The target was a carboxypeptidase regulatory-like domain-containing protein from Pirellulaceae.

Target sequence: MNVKPIFSSSKWLALAVVTVGMTLGCGGANGPRLGTVSGTVTLNGKPLADATVNFYHENDRPSHGKTDASGRYELEFTNTRKGAIVGENVVRITVATTEGEGVKPKREILQARYNTDSELRFDVESGDNTANFDLKHSGGGAGG

Starting minibinder sequence: DQYPNYIKIGDADLYFDKNKDGTYSLRMYVDLDKSLSKKEVEKEVKKYKKIFEKYKKELEDRGFVISKLKFEVNQ

All structures, and the effects of all changes, were computed rather than measured.

The first design introduced p.Asn74Phe in the binder's fourth strand, where the asparagine only grazed target Arg61. Predicted binding was unchanged. Although the pose shifted, phenylalanine also made little contact, suggesting that this position was peripheral.

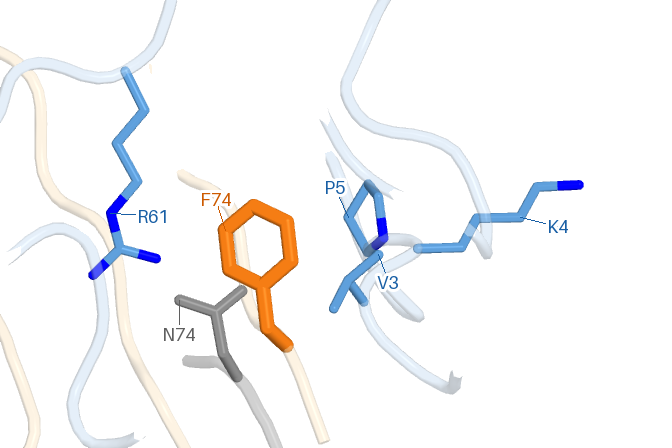
The p.Asn74Phe change near target Arg61, with the old side chain gray, the new one orange and target residues blue. Each close-up shows one of several predicted models, with close polar atoms joined by dashes; a bond that most other predictions lack is treated as absent in the text.

In the first strand, p.Tyr6Glu replaced a tyrosine that packed against and hydrogen-bonded to target His64. The predicted effect was strongly negative. Glutamate still touched His64 but lost the hydrogen bond, and its charged side chain was probably a poor substitute for a broad ring.

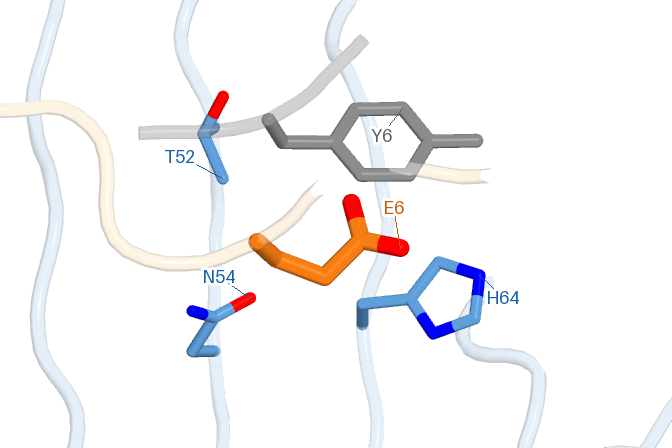
The p.Tyr6Glu change with target Thr52, Asn54 and His64.

The change p.Tyr15Thr affected a second-strand tyrosine that packed on target Pro62 and hydrogen-bonded to its backbone and to His64. The modelled interaction became much weaker. Threonine kept the packing but neither hydrogen bond, and the pose moved; it was likely too short to span both partners.

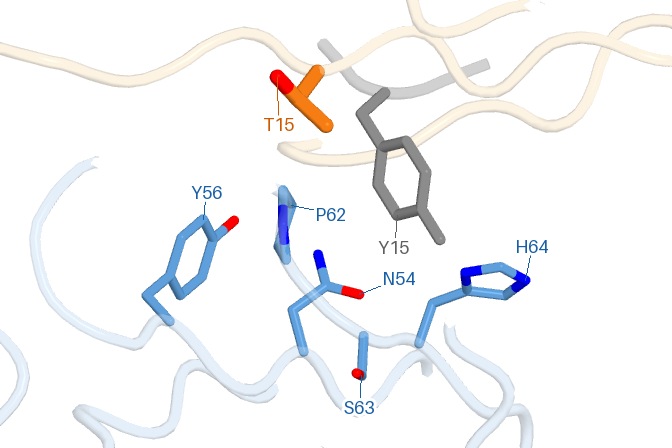
The p.Tyr15Thr change with target Pro62, Ser63 and His64.

Next, p.Tyr6Phe was paired with p.Asp13Glu, altering a binder contact with target His64 and a second-strand salt bridge to target Arg61. The pair was predicted to be neutral. Phenylalanine lost the hydrogen bond but packed on target Thr52 and His64, while glutamate kept the salt bridge and also reached His64. The ring at position 6 thus seemed more important than its hydroxyl, although the second change could have compensated.

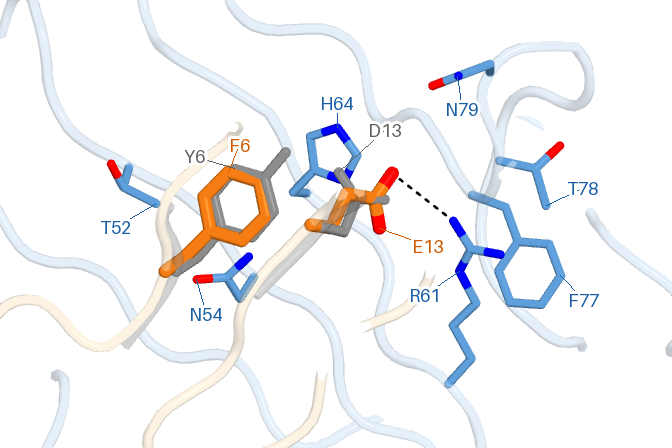
The p.Tyr6Phe and p.Asp13Glu changes with target Thr52, Arg61 and His64, the old binder overlaid on the new pose.

With p.Tyr15Arg, a long, charged side chain replaced the ring lying against target Pro62 and bonding to His64. Predicted binding was greatly reduced. Arginine packed on Pro62 and hydrogen-bonded to target Asn54 and His64, but missed the Pro62 backbone. Reach alone apparently could not replace a rigid ring with a well-placed hydroxyl.

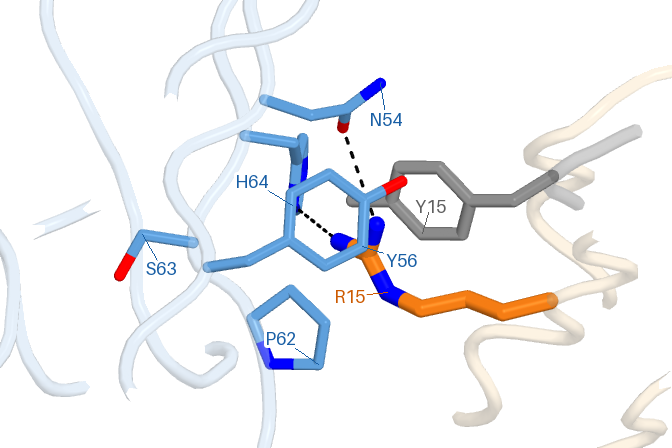
The p.Tyr15Arg change with target Asn54, Pro62 and His64.

The binder changes p.Lys54Glu, in the helix, and p.Ile66Leu, in a loop, involved residues with no persistent target contact. The modelled interaction stayed about the same. Neither replacement engaged the target, which probably explained the tolerance.

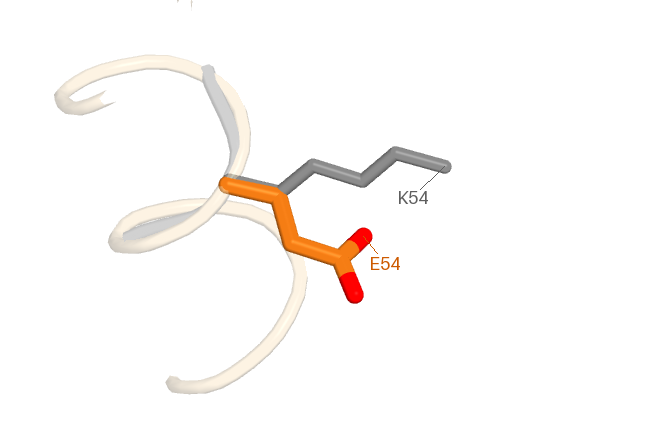
The p.Lys54Glu change, with the old binder overlaid on the new pose and no target residue close enough to draw.

Another design combined p.Pro4Arg, at a loop proline resting on target Thr97 and Thr98, with p.Asp13Pro, at the salt bridge to target Arg61. It was predicted to be deleterious. Arginine packed only on Thr98, and the new proline formed no salt bridge. Either loss could have mattered, and proline, lacking a backbone NH, may also have disturbed the strand.

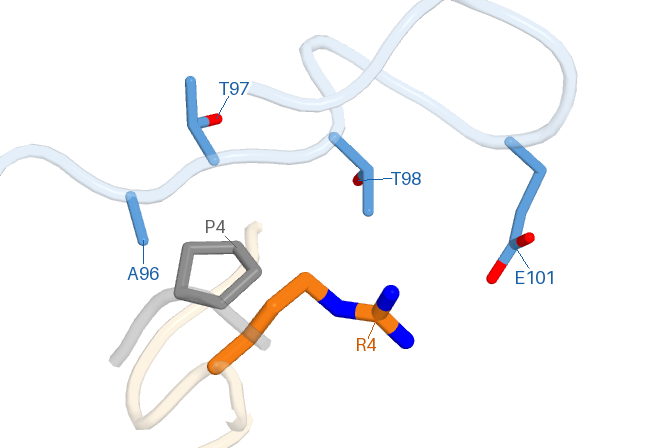
The p.Pro4Arg change with target Ala96, Thr97 and Thr98.

Near the binder's N terminus, p.Gln2Asn shortened a residue that packed on target Arg107 and hydrogen-bonded to the Glu108 backbone. The predicted effect was negligible. The pose shifted and asparagine merely brushed the nearby target loops, so the glutamine's contacts appeared dispensable.

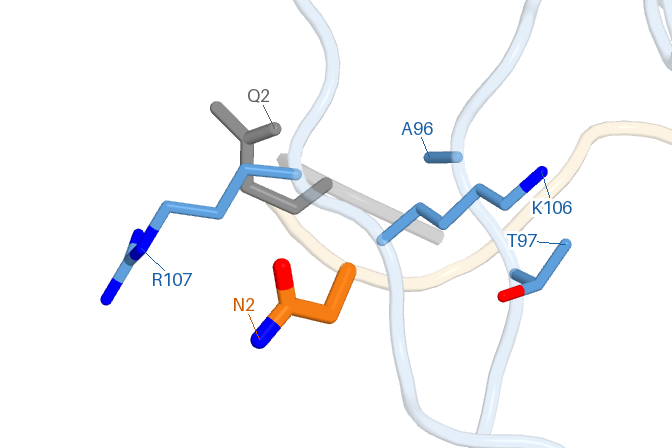
The p.Gln2Asn change with target Ala96, Thr97, Lys106 and Arg107, the old binder overlaid on the new pose.

The changes p.Asp11Ile and p.Tyr15Asp replaced a loop residue that skimmed target Asn79 and the tyrosine bridging target Pro62 and His64. Predicted binding fell sharply. No reliable pose emerged, so new contacts could not be assigned. Losing Tyr15 was a plausible cause, but a contribution from isoleucine could not be excluded.

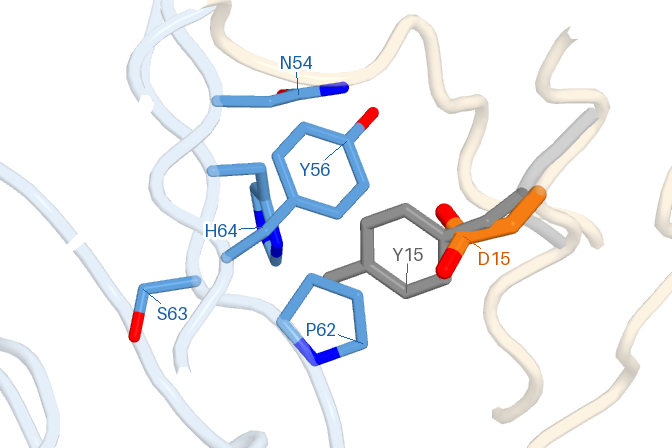
The p.Tyr15Asp change with target Pro62 and His64, the variant overlaid on the parent's pose.

At the same lightly engaged loop position, p.Asp11His was tested with p.Asp31Tyr. In the third strand, Asp31 had formed a salt bridge with target Arg61, packed on Thr78 and Asn79, and hydrogen-bonded to the Asn79 backbone. The design was predicted to be strongly deleterious. In the shifted pose, histidine had no lasting contact, and tyrosine packed on and hydrogen-bonded to Arg61 alone. The site may have needed a compact acid, although the two changes were not separated.

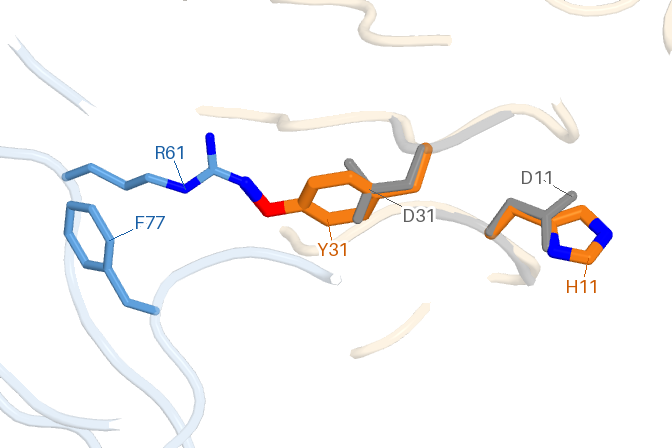
The p.Asp11His and p.Asp31Tyr changes with target Arg61 and Phe77, the old binder overlaid on the new pose.

Together, p.Asp13Asn and p.Tyr29Ile altered a salt-bridge partner of target Arg61 and a third-strand ring packed on Arg61 and Pro62. The modelled interaction weakened greatly. The pose moved, uncharged asparagine made only glancing contacts, and isoleucine retained Arg61 but not Pro62. Lost charge pairing, reduced packing or both could have been responsible.

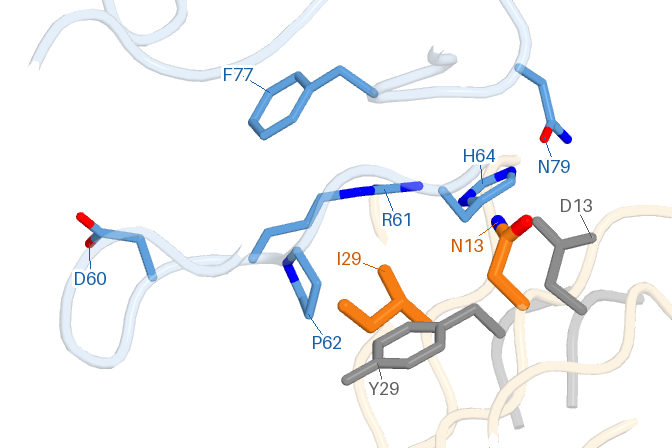
The p.Asp13Asn and p.Tyr29Ile changes with target Arg61, Pro62, His64 and Asn79.

In the N-terminal loop, p.Asn5Ser replaced an asparagine hydrogen-bonded to target Thr94. This was predicted to be beneficial, and the design became the parent sequence. Serine bonded to both Thr94 and target Asn54. Binder Tyr15 gained packing on Asn54 and His64, and binder Arg62 formed a salt bridge with target Glu99. The smaller polar residue probably let the loop settle more snugly against the target's strands.

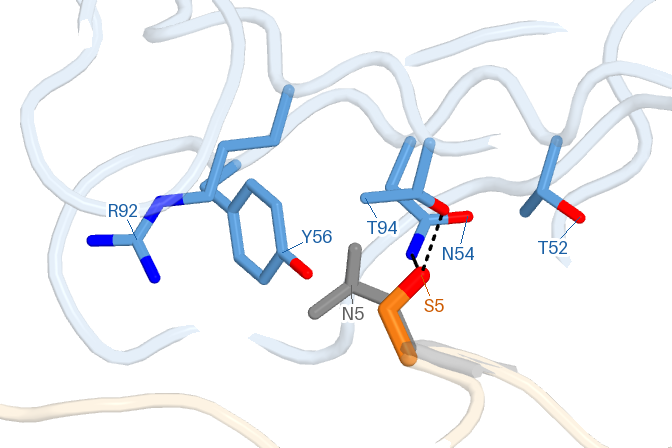
The p.Asn5Ser change with target Thr52, Asn54 and Thr94.

On this background, p.Ser5Arg and p.Tyr15Lys replaced the serine linking target Asn54 and Thr94 and the tyrosine covering target Asn54, Pro62 and His64. A large negative effect was predicted. The pose shifted, and arginine packed on Thr94 without either of serine's hydrogen bonds. Lysine bonded to Asn54 and His64 but not the Pro62 backbone, echoing p.Tyr15Arg. Both changes may have contributed.

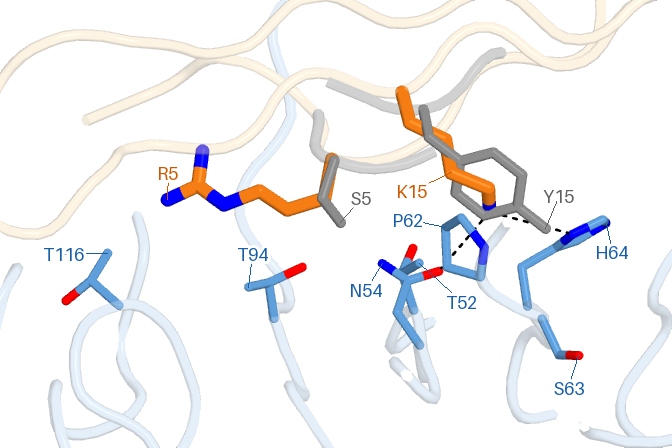
The p.Ser5Arg and p.Tyr15Lys changes with target Asn54, Pro62, His64 and Thr94.

The same tyrosine was changed by p.Tyr15Leu, alongside p.Glu72Val at a fourth-strand residue in faint contact with target Thr19 and Gly21. Predicted binding was severely reduced. Valine packed on Gly21, while leucine kept only the Pro62 packing. Hydrophobic bulk seemed insufficient at position 15, though valine's share of the effect was unknown.

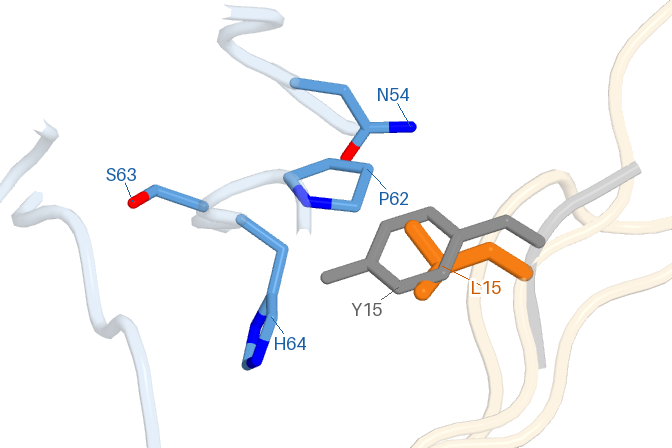
The p.Tyr15Leu change with target Asn54, Pro62 and His64.

In the binder's helix, p.Val45Phe enlarged a residue that scarcely reached target Met22. The change was predicted to be neutral. Phenylalanine found no stable target contact, so its extra surface apparently went unused.

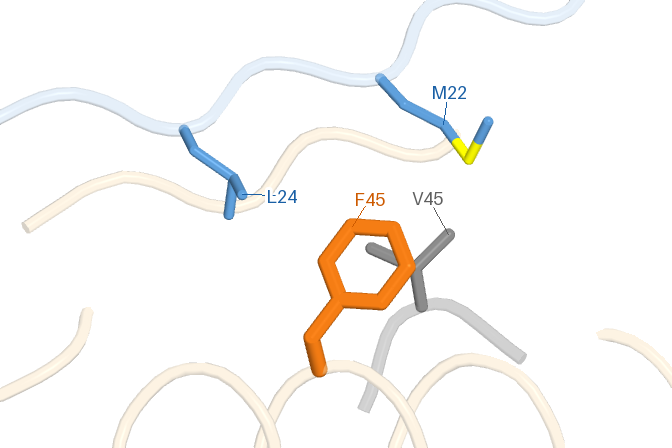
The p.Val45Phe change with target Met22 and Leu24.

The change p.Asn74Glu placed an acid where the binder's asparagine lay loosely beside target Thr23 and Arg61. Predicted binding was essentially unchanged. Glutamate only brushed Thr23 and did not pair with Arg61, again suggesting a peripheral position.

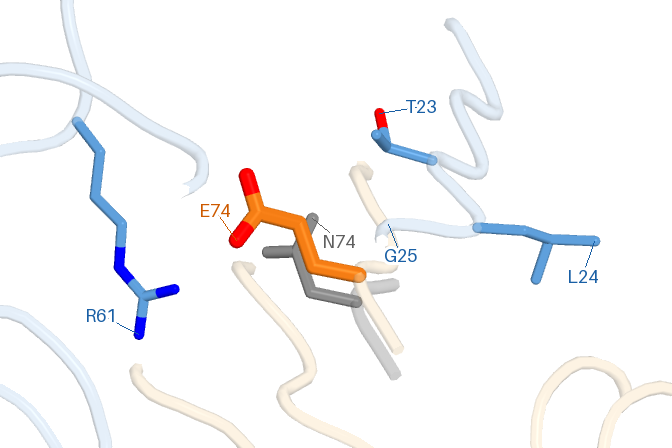
The p.Asn74Glu change with target Thr23 and Arg61.

The change p.Gln2Asn, at the residue packed on target Arg107, was combined with p.Asp17Ser. In the second strand, Asp17 had packed against and hydrogen-bonded to target Tyr56 and formed a salt bridge with target Arg92. The modelled interaction got stronger, and this design became the parent sequence. Both new residues made only light contact, while the pose shifted and binder Ser5 gained packing on target Thr94. The earlier neutrality of p.Gln2Asn pointed toward p.Asp17Ser, but that change was never tested alone, and the contacts did not readily explain the gain.

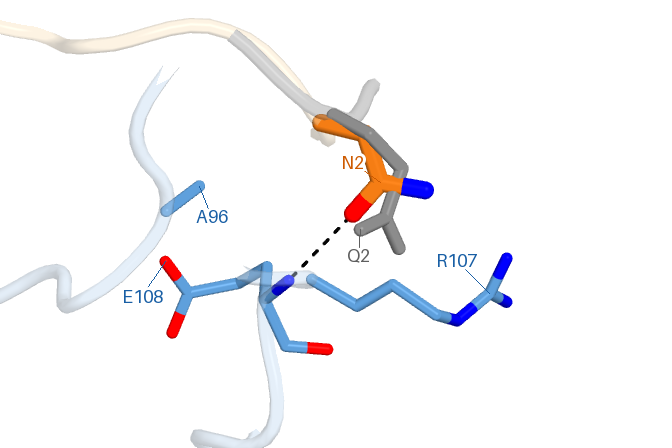
The p.Gln2Asn change with target Ala96, Arg107 and Glu108.

The best design overall therefore carried p.Gln2Asn, p.Asn5Ser and p.Asp17Ser. It had a confidently modelled interface, and its predicted binding was greatly improved over the starting sequence.

Final sequence: DNYPSYIKIGDADLYFSKNKDGTYSLRMYVDLDKSLSKKEVEKEVKKYKKIFEKYKKELEDRGFVISKLKFEVNQ

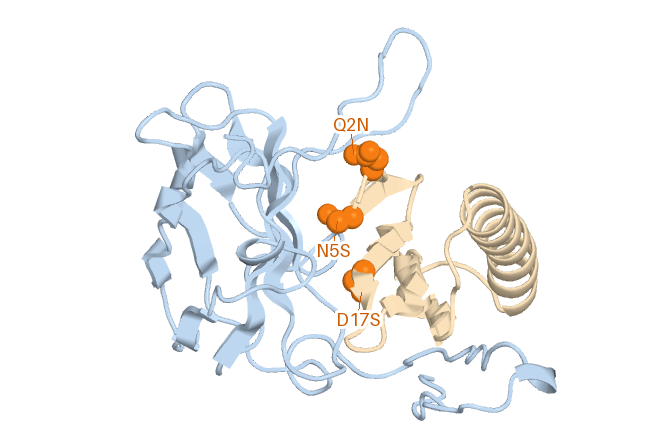
The final complex, with the target pale blue, the binder pale orange and side chains that differ from the start as orange spheres.

For this target, the predictions favored a binder sheet presenting aromatic rings and acids to the stretch from Arg61 to His64. Binder position 15 most clearly needed tyrosine, which packed on target Pro62 and bonded to its backbone and to His64; every design replacing it fared far worse. Position 6 favored an aromatic ring over an acid against His64. Paired changes also supported keeping acids at binder positions 13 and 31 beside target Arg61, Tyr29 over Arg61 and Pro62, and Pro4 against target Thr97 and Thr98.

Small polar residues were favored at position 5, where serine linked target Asn54 and Thr94, and, less certainly, at position 17, where the salt bridge was expendable. Positions 2, 45, 54, 66 and 74 tolerated the changes tested. The predictions argued chiefly against replacing the central rings with charged or aliphatic side chains, and against removing the acids around target Arg61.